# Changing a minibinder against Weissella shikimate kinase

The target was shikimate kinase from Weissella.

Target sequence: MLSAILIGFMGAGKTTVGKTWAAAEGLPFYDTDDLIQSHTQQTPGEIFAEQGEQTFRAIEHQTLKEMLAVSEGVLATGGGIVENEANLTLLQTTEIPVIYLNAKFGTVAERLMDDQTRPLLQTQSFTDLAQTYQRRKPKYEQSADREIVVDTLSPEAVVALLHA

Starting binder: SEERKELKREILRLAIDIIHKIEEKNIDEEAFLEALKKYDSALDFLDKNLPEDFDFEEFKRKHKELLDRIQ

Predicted starting complex, target first:
Amino acid sequence: MLSAILIGFMGAGKTTVGKTWAAAEGLPFYDTDDLIQSHTQQTPGEIFAEQGEQTFRAIEHQTLKEMLAVSEGVLATGGGIVENEANLTLLQTTEIPVIYLNAKFGTVAERLMDDQTRPLLQTQSFTDLAQTYQRRKPKYEQSADREIVVDTLSPEAVVALLHA
Amino acid sequence: SEERKELKREILRLAIDIIHKIEEKNIDEEAFLEALKKYDSALDFLDKNLPEDFDFEEFKRKHKELLDRIQ
Repeated sequence: MLSAILIGFMGAGKTTVGKTWAAAEGLPFYDTDDLIQSHTQQTPGEIFAEQGEQTFRAIEHQTLKEMLAVSEGVLATGGGIVENEANLTLLQTTEIPVIYLNAKFGTVAERLMDDQTRPLLQTQSFTDLAQTYQRRKPKYEQSADREIVVDTLSPEAVVALLHA
Repeated sequence: SEERKELKREILRLAIDIIHKIEEKNIDEEAFLEALKKYDSALDFLDKNLPEDFDFEEFKRKHKELLDRIQ
């Protein structure tokens, strides 16, 4: 089974931490958004725009469900994985360790501002982003077996804490 | 325009400053969202209007007043 499922808000470092962990353990790394893109030949944003959120969440749910049966690896998830109640149930009932990488809203906002290639701050307001953050935070907390505050930690330091 | 882009970057930096301060002081959610609306409104104004119509000095003054109130 997977060694871990990483959840958390966009910009929390799930991909970087997941890749660092997988490399350290000699494990494959998976990302639900990359898997969805590979399967559908569309990005999450394209699916949202063309087929709607309900369709994307259904694909995301099926992807998570399939990844629960994988023999080994580290899985990073999209920030919205917790928006679907069926996914919350899967994350709460799995034997796979679910780890919430907690970055404060200010850290997330600063990282998104510094990344001028990301469309989120170009298409969303600070108010919208803050409301999404506040809505999702309790869902990450409900789903997680462990929570790591990552704001001041390197990816290597986060992985070291998880091995402790 | 380059002027519009530079003003928007400055407003974003001021917004980040307020976000960090508010999280440090654990201000309630409603007041936090109301504060953020001011920065979103400034960014929206710059998308829809000429940069010279934006009073950035007044905006900076109001930002500083808010920081002082939070502390």

All structures and binding effects here were computed rather than measured, so any of them may be mistaken.

## Step 1: A15→F and L33→W

Together, A15→F and L33→W were predicted to diminish binding sharply. The binder's A15, on helix 1, had rested against the target's F126, while L33, on helix 2, touched the target's Q131. With both enlarged to aromatics, the binder could not be placed reliably. Crowding was plausible, though either change could have caused it.

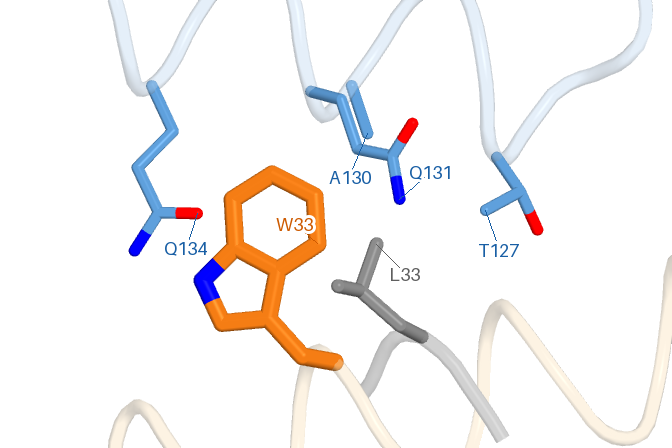
L33→W near the target's T127, A130, Q131 and Q134, with the old side chain gray, the new one orange and target residues blue. Throughout, dashed lines are the polar contacts of just the one model drawn; the text counts only contacts that most of the models share.

## Step 2: A15→V and E23→L

A large predicted loss followed A15→V with E23→L. The binder's E23, on helix 1, had lain against the target's K104 and F105 and hydrogen-bonded to the backbone of F105 and G106. Leucine cannot make those bonds, and valine added a branch beside the target's F126. No dependable complex emerged to separate the effects.

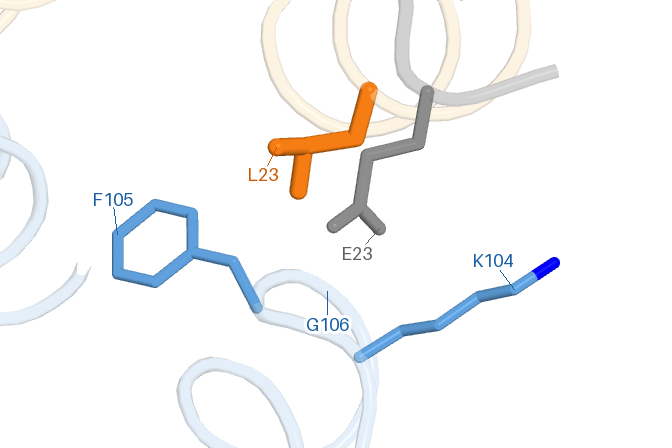
E23→L, laid onto the earlier design's pose, beside the target's K104, F105 and G106.

## Step 3: L12→F and L36→A

Combining L12→F with L36→A was predicted to impair binding severely. On helix 1, the new F12 kept leucine's contacts with the target's M113 and F126 and added L121. On helix 2, A36 still touched F126, and the binder's F32 newly reached the target's A130 and Q134. The extra contacts did not explain the result, although alanine may have covered F126 less fully than leucine had.

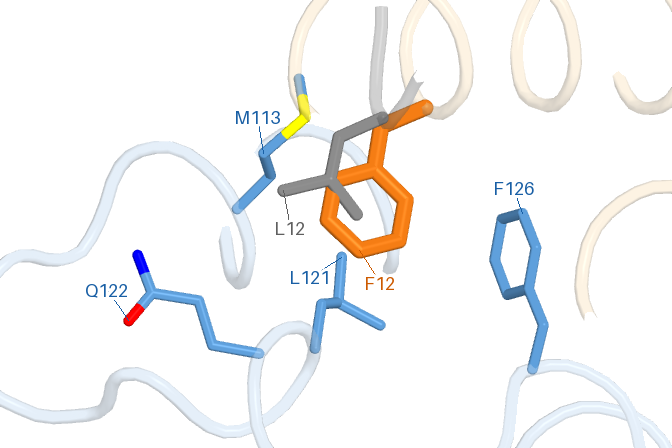
L12→F among the target's M113, L121, Q122 and F126.

## Step 4: E23→Y

By itself, E23→Y brought a large predicted loss. The binding arrangement became uncertain, so tyrosine's contacts could not be read. Glutamate had accepted hydrogen bonds from the target's backbone at F105 and G106, near the start of a helix, where exposed amides suit a negative charge. A bulky, neutral ring was probably a poor substitute.

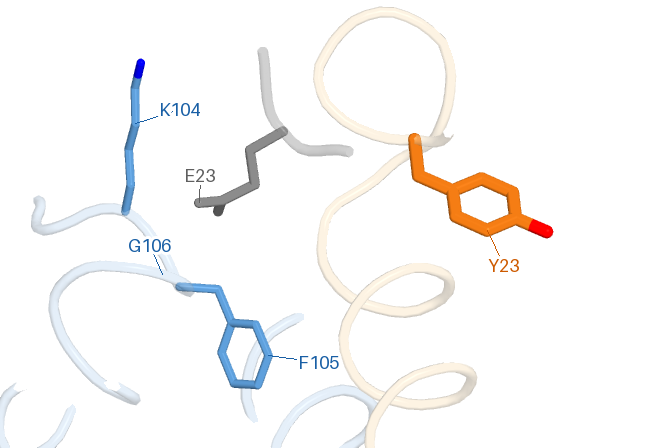
E23→Y, laid onto the earlier design's pose, next to the target's K104, F105 and G106.

## Step 5: F32→H

F32→H was predicted to diminish binding. The binder's phenylalanine, on helix 2, had sat against the target's F105, whereas histidine lost that contact and only grazed the target's Q134. A smaller, more polar ring seemed less suited to this hydrophobic partner.

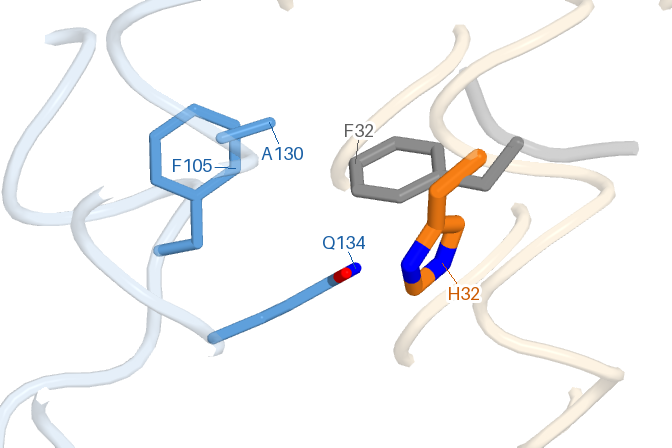
F32→H with the target's F105, A130 and Q134.

## Step 6: H20→F

The prediction for H20→F was a steep loss. The binder's H20, on helix 1, had touched the target's G106 and hydrogen-bonded to E110. Phenylalanine contacted G106, T107 and E110 but could not make that bond. Elsewhere, the binder's R13 gained salt bridges to the target's E110 and D114, and L33 reached the target's Q134. These apparently did not compensate for replacing histidine beside a carboxylate.

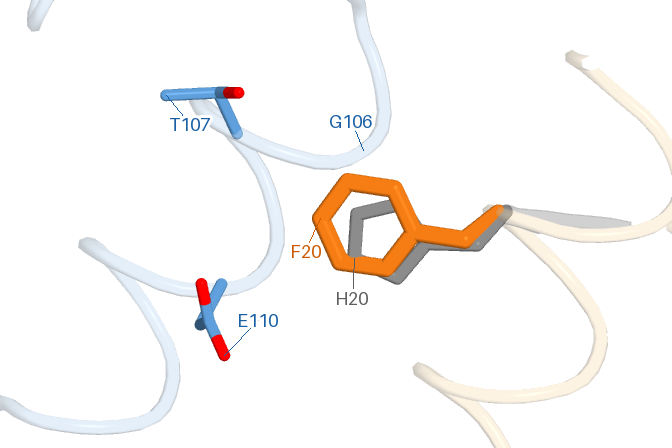
H20→F facing the target's G106, T107 and E110.

## Step 7: E23→D

Shortening the side chain with E23→D was predicted to impair binding greatly, and it left no trustworthy placement of the binder. Aspartate kept the charge but was one methylene shorter. This suggested that the carboxylate needed glutamate's reach to meet the backbone of the target's F105 and G106.

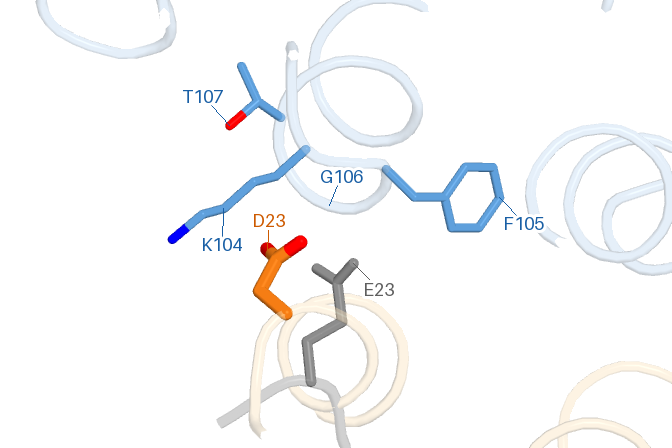
E23→D near the target's K104, F105, G106 and T107.

## Step 8: E3→L and E29→D

The pair E3→L and E29→D was predicted to boost binding, and this design became the incumbent. Position 3, on the binder's helix 1, had no lasting target contact before or after. On helix 2, D29 touched the target's Q134 as glutamate had, and L33 now reached Q134 too. The shorter acid may have let that helix settle closer, but neither change was tested alone.

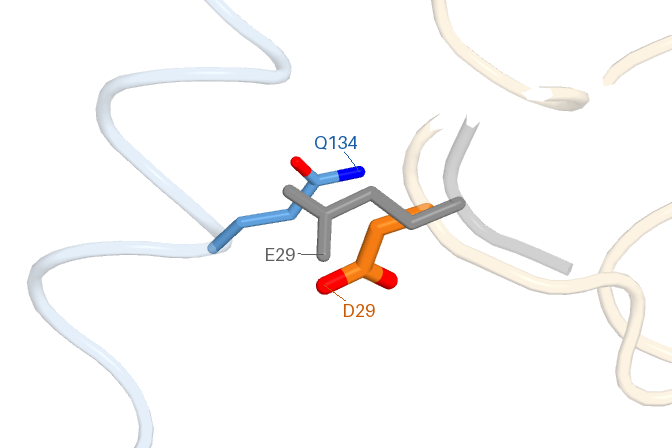
E29→D beside the target's Q134.

## Step 9: L12→Y and L33→M

Against the new incumbent, L12→Y with L33→M gave a large predicted loss. Y12 still touched the target's M113 and F126, though it brought a hydroxyl to a hydrophobic patch. L33 had contacted the target's A130, Q131 and Q134; methionine traded Q134 for T127, and the binder's D29 also lost Q134. Either the added polarity or the shifted helix 2 contacts could have been costly.

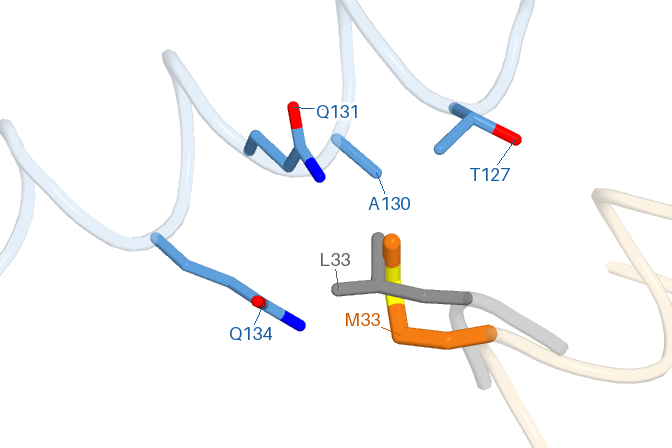
L33→M alongside the target's T127, A130, Q131 and Q134.

## Step 10: L12→N

L12→N alone was predicted to diminish binding heavily. Asparagine remained against the target's M113 and F126, but the binder's L43, on helix 2, lost F126. New contacts from the binder's I16 to F126, L36 to T127 and D29 to Q134, the last a backbone hydrogen bond, did not rescue the design. The likely cost was placing a polar amide against nonpolar side chains.

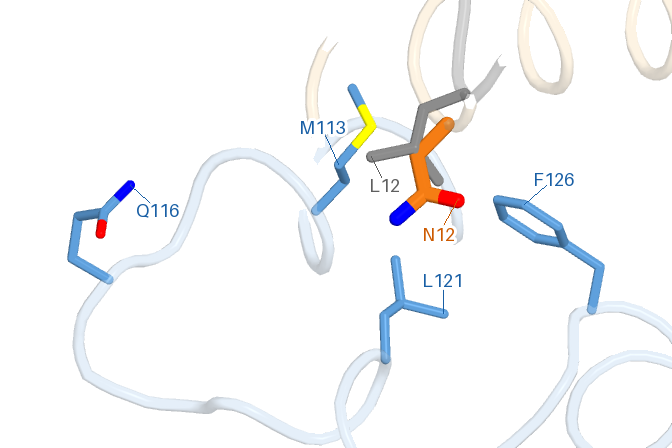
L12→N amid the target's M113, Q116, L121 and F126.

## Step 11: A15→W

A15→W produced a severe predicted loss, with no reliable bound structure. Alanine had touched the target's F126 with just a methyl group. The inference was that this spot had too little room for an indole, however attractive stacking aromatic rings might sound.

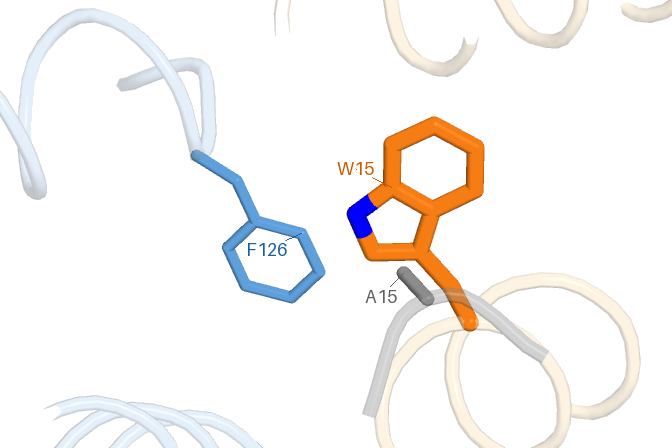
A15→W next to the target's F126.

## Step 12: E23→T and L33→Y

Making E23→T and L33→Y together was predicted to impair binding badly. The complex was too uncertain to show new contacts. Threonine lacked the length and charge with which E23 had met the target's F105 and G106 backbone, while tyrosine added bulk where leucine had fitted against A130, Q131 and Q134. Given the earlier results at position 23, losing glutamate might have been enough.

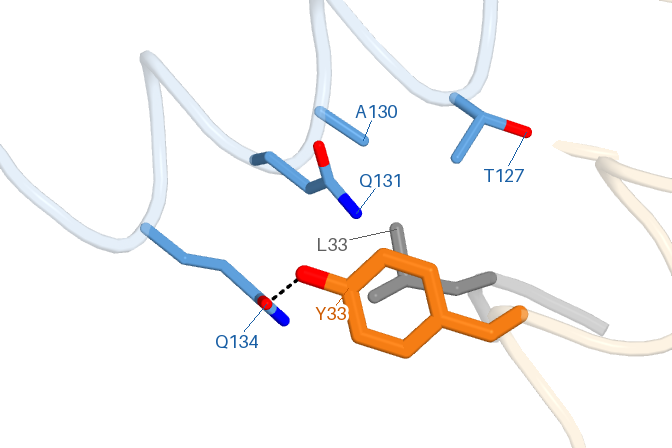
L33→Y by the target's T127, A130, Q131 and Q134.

## Step 13: H20→R

For H20→R, the predicted loss was large. Arginine kept the contact with the target's G106, hydrogen-bonded to T107 and replaced histidine's hydrogen bond to E110 with a salt bridge. The binder also gained contacts from I16 to the target's F126 and from L36 to F105, plus a backbone hydrogen bond between its K37 and the target's T127. None of this explained the outcome. Since phenylalanine had also fared poorly, the site perhaps favored histidine's combination of compactness and polarity.

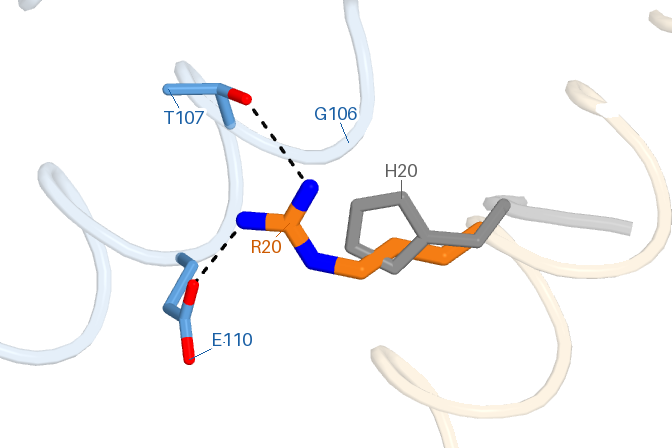
H20→R with the target's G106, T107 and E110.

## Step 14: D40→N

D40→N was predicted to diminish binding drastically, leaving the binder's position unresolved. On helix 2, D40 had nestled against the target's S125 and F126, hydrogen-bonding to the T127 side chain and the backbone of F126 and T127. Asparagine is similar in size but neutral, and exchanges an accepting oxygen for a donating amino group. That probably mismatched a site rich in donors.

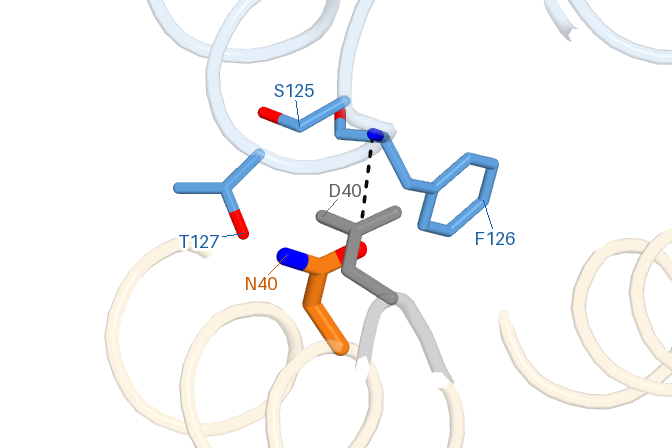
D40→N at the target's S125, F126 and T127.

## Step 15: A15→M and D40→N

Pairing A15→M with D40→N also meant a large predicted loss. Methionine lengthened the side chain facing the target's F126, while asparagine removed the carboxylate that had bonded to F126 and T127. Again no credible complex resulted. Because D40→N had done this alone, little could be learned about methionine.

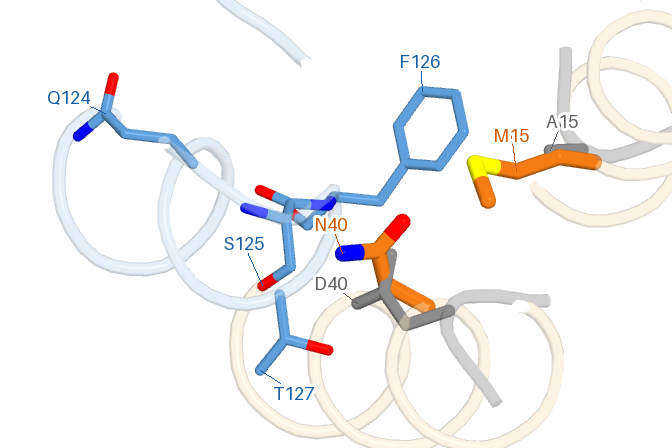
D40→N and A15→M, laid onto the earlier design's pose, around the target's Q124, S125, F126 and T127.

## Step 16: L12→N and A15→G

With L12→N and A15→G, binding was predicted to be greatly impaired. N12 kept the target's M113 but lost F126, which G15 hardly reached. The binder's E23 no longer lay against the target's K104 and F105, and D40 lost its close fit to S125, although I16, D29 and L36 made the same gains as in step 10. Removing nonpolar surface around F126 may have loosened the interface, but glycine's share was unclear because L12→N was already costly.

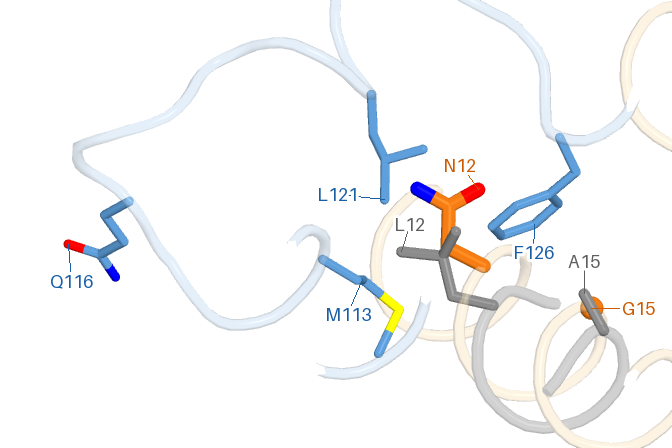
L12→N and A15→G near the target's M113, Q116, L121 and F126.

## Step 17: A15→T and I19→V

A heavy predicted loss came from A15→T plus I19→V, and the binder had no convincing placement. I19, on helix 1, had spanned the target's F105, G106 and F126. Valine offered less surface for that role, while threonine put a branched, polar group beside F126. Either could have spoiled the fit.

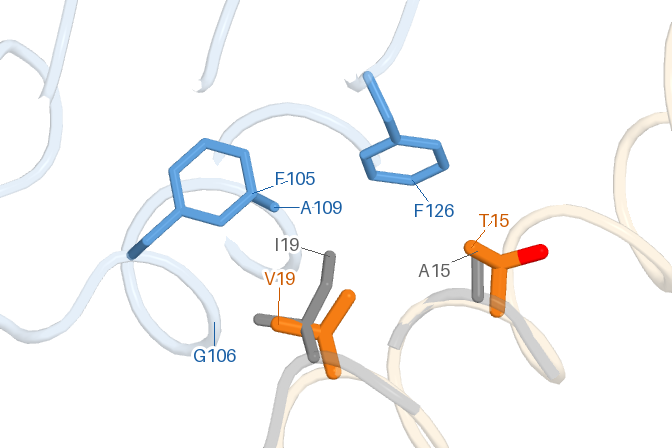
I19→V and A15→T with the target's F105, G106, A109 and F126.

## Step 18: F32→M

F32→M was predicted to improve binding, so it joined E3→L and E29→D in the incumbent. Methionine kept phenylalanine's contact with the target's F105, and the binder's D29 gained a backbone hydrogen bond to the target's Q134. Unlike histidine, methionine preserved a nonpolar surface here, and its flexibility may have allowed helix 2 to seat better.

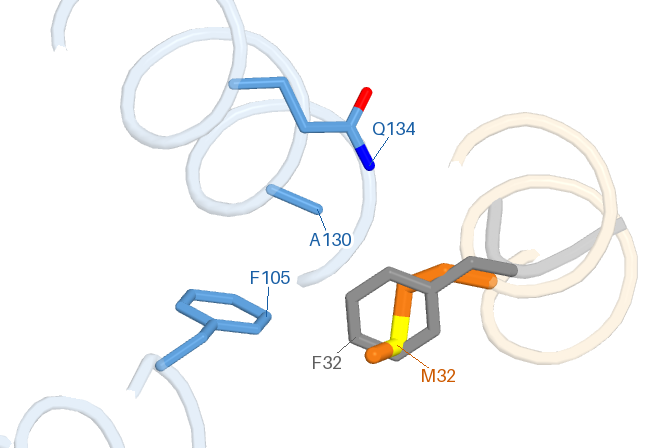
F32→M among the target's F105, A130 and Q134.

## Step 19: I16→Y and D29→E

I16→Y with D29→E left predicted binding essentially unchanged, and the incumbent stayed. I16, on helix 1, had touched the target's A109 and E110. Tyrosine gave up A109, kept E110 and added M113, D114 and F126, while the binder's L36 reached the target's F105. E29 retained aspartate's contact and backbone hydrogen bond with the target's Q134. Both changes may have been neutral, or they may have offset each other.

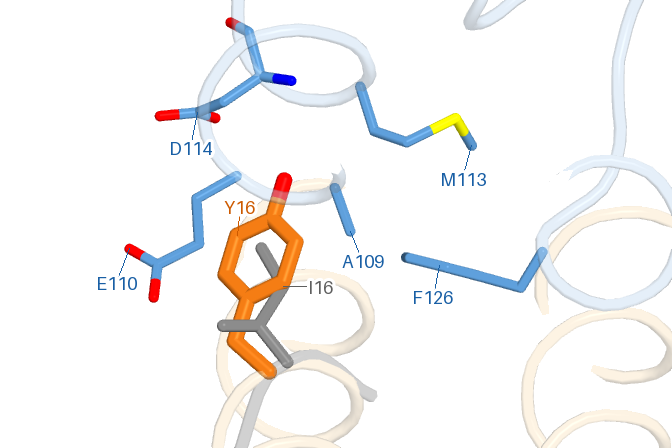
I16→Y against the target's A109, E110, M113, D114 and F126.

## The resulting design

The best design came from step 18 and carried E3→L, E29→D and F32→M. It had a confidently modelled interface and a large predicted gain over the start.

Final binder: SELRKELKREILRLAIDIIHKIEEKNIDDEAMLEALKKYDSALDFLDKNLPEDFDFEEFKRKHKELLDRIQ

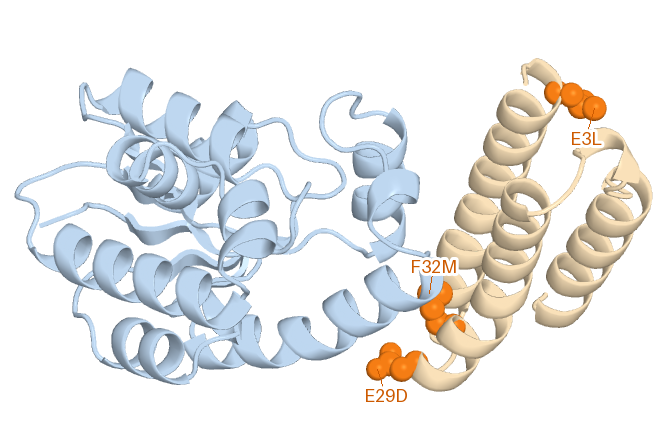
The whole final complex, with the target pale blue, the binder pale orange and side chains that differ from the start shown as orange spheres.

## What this target wants from a binder

The predictions favored a close, nonpolar fit around the target's F126, supplied by the binder's L12, A15, I19, L36 and L43. Position 12 did best as leucine, and position 15 as alanine. The target's F105 was covered by I19 and position 32, where methionine beat phenylalanine and histidine fell behind both.

The binder's E23 and D40 appeared to be exacting polar anchors, each presenting a carboxylate to the target's backbone. Shortening E23 or neutralizing either brought large predicted losses. H20, opposite the target's E110, was favored over both phenylalanine and arginine.

Near the target's Q134, the preferred design had L33 and an acidic residue at 29, although the evidence there came from paired changes, as did that for L3 and the apparent tolerance of Y16. Overall, the predictions argued against bulk at 15, polarity at 12 or 32, and giving up H20, E23 or D40, even for a side chain that touched more of the target.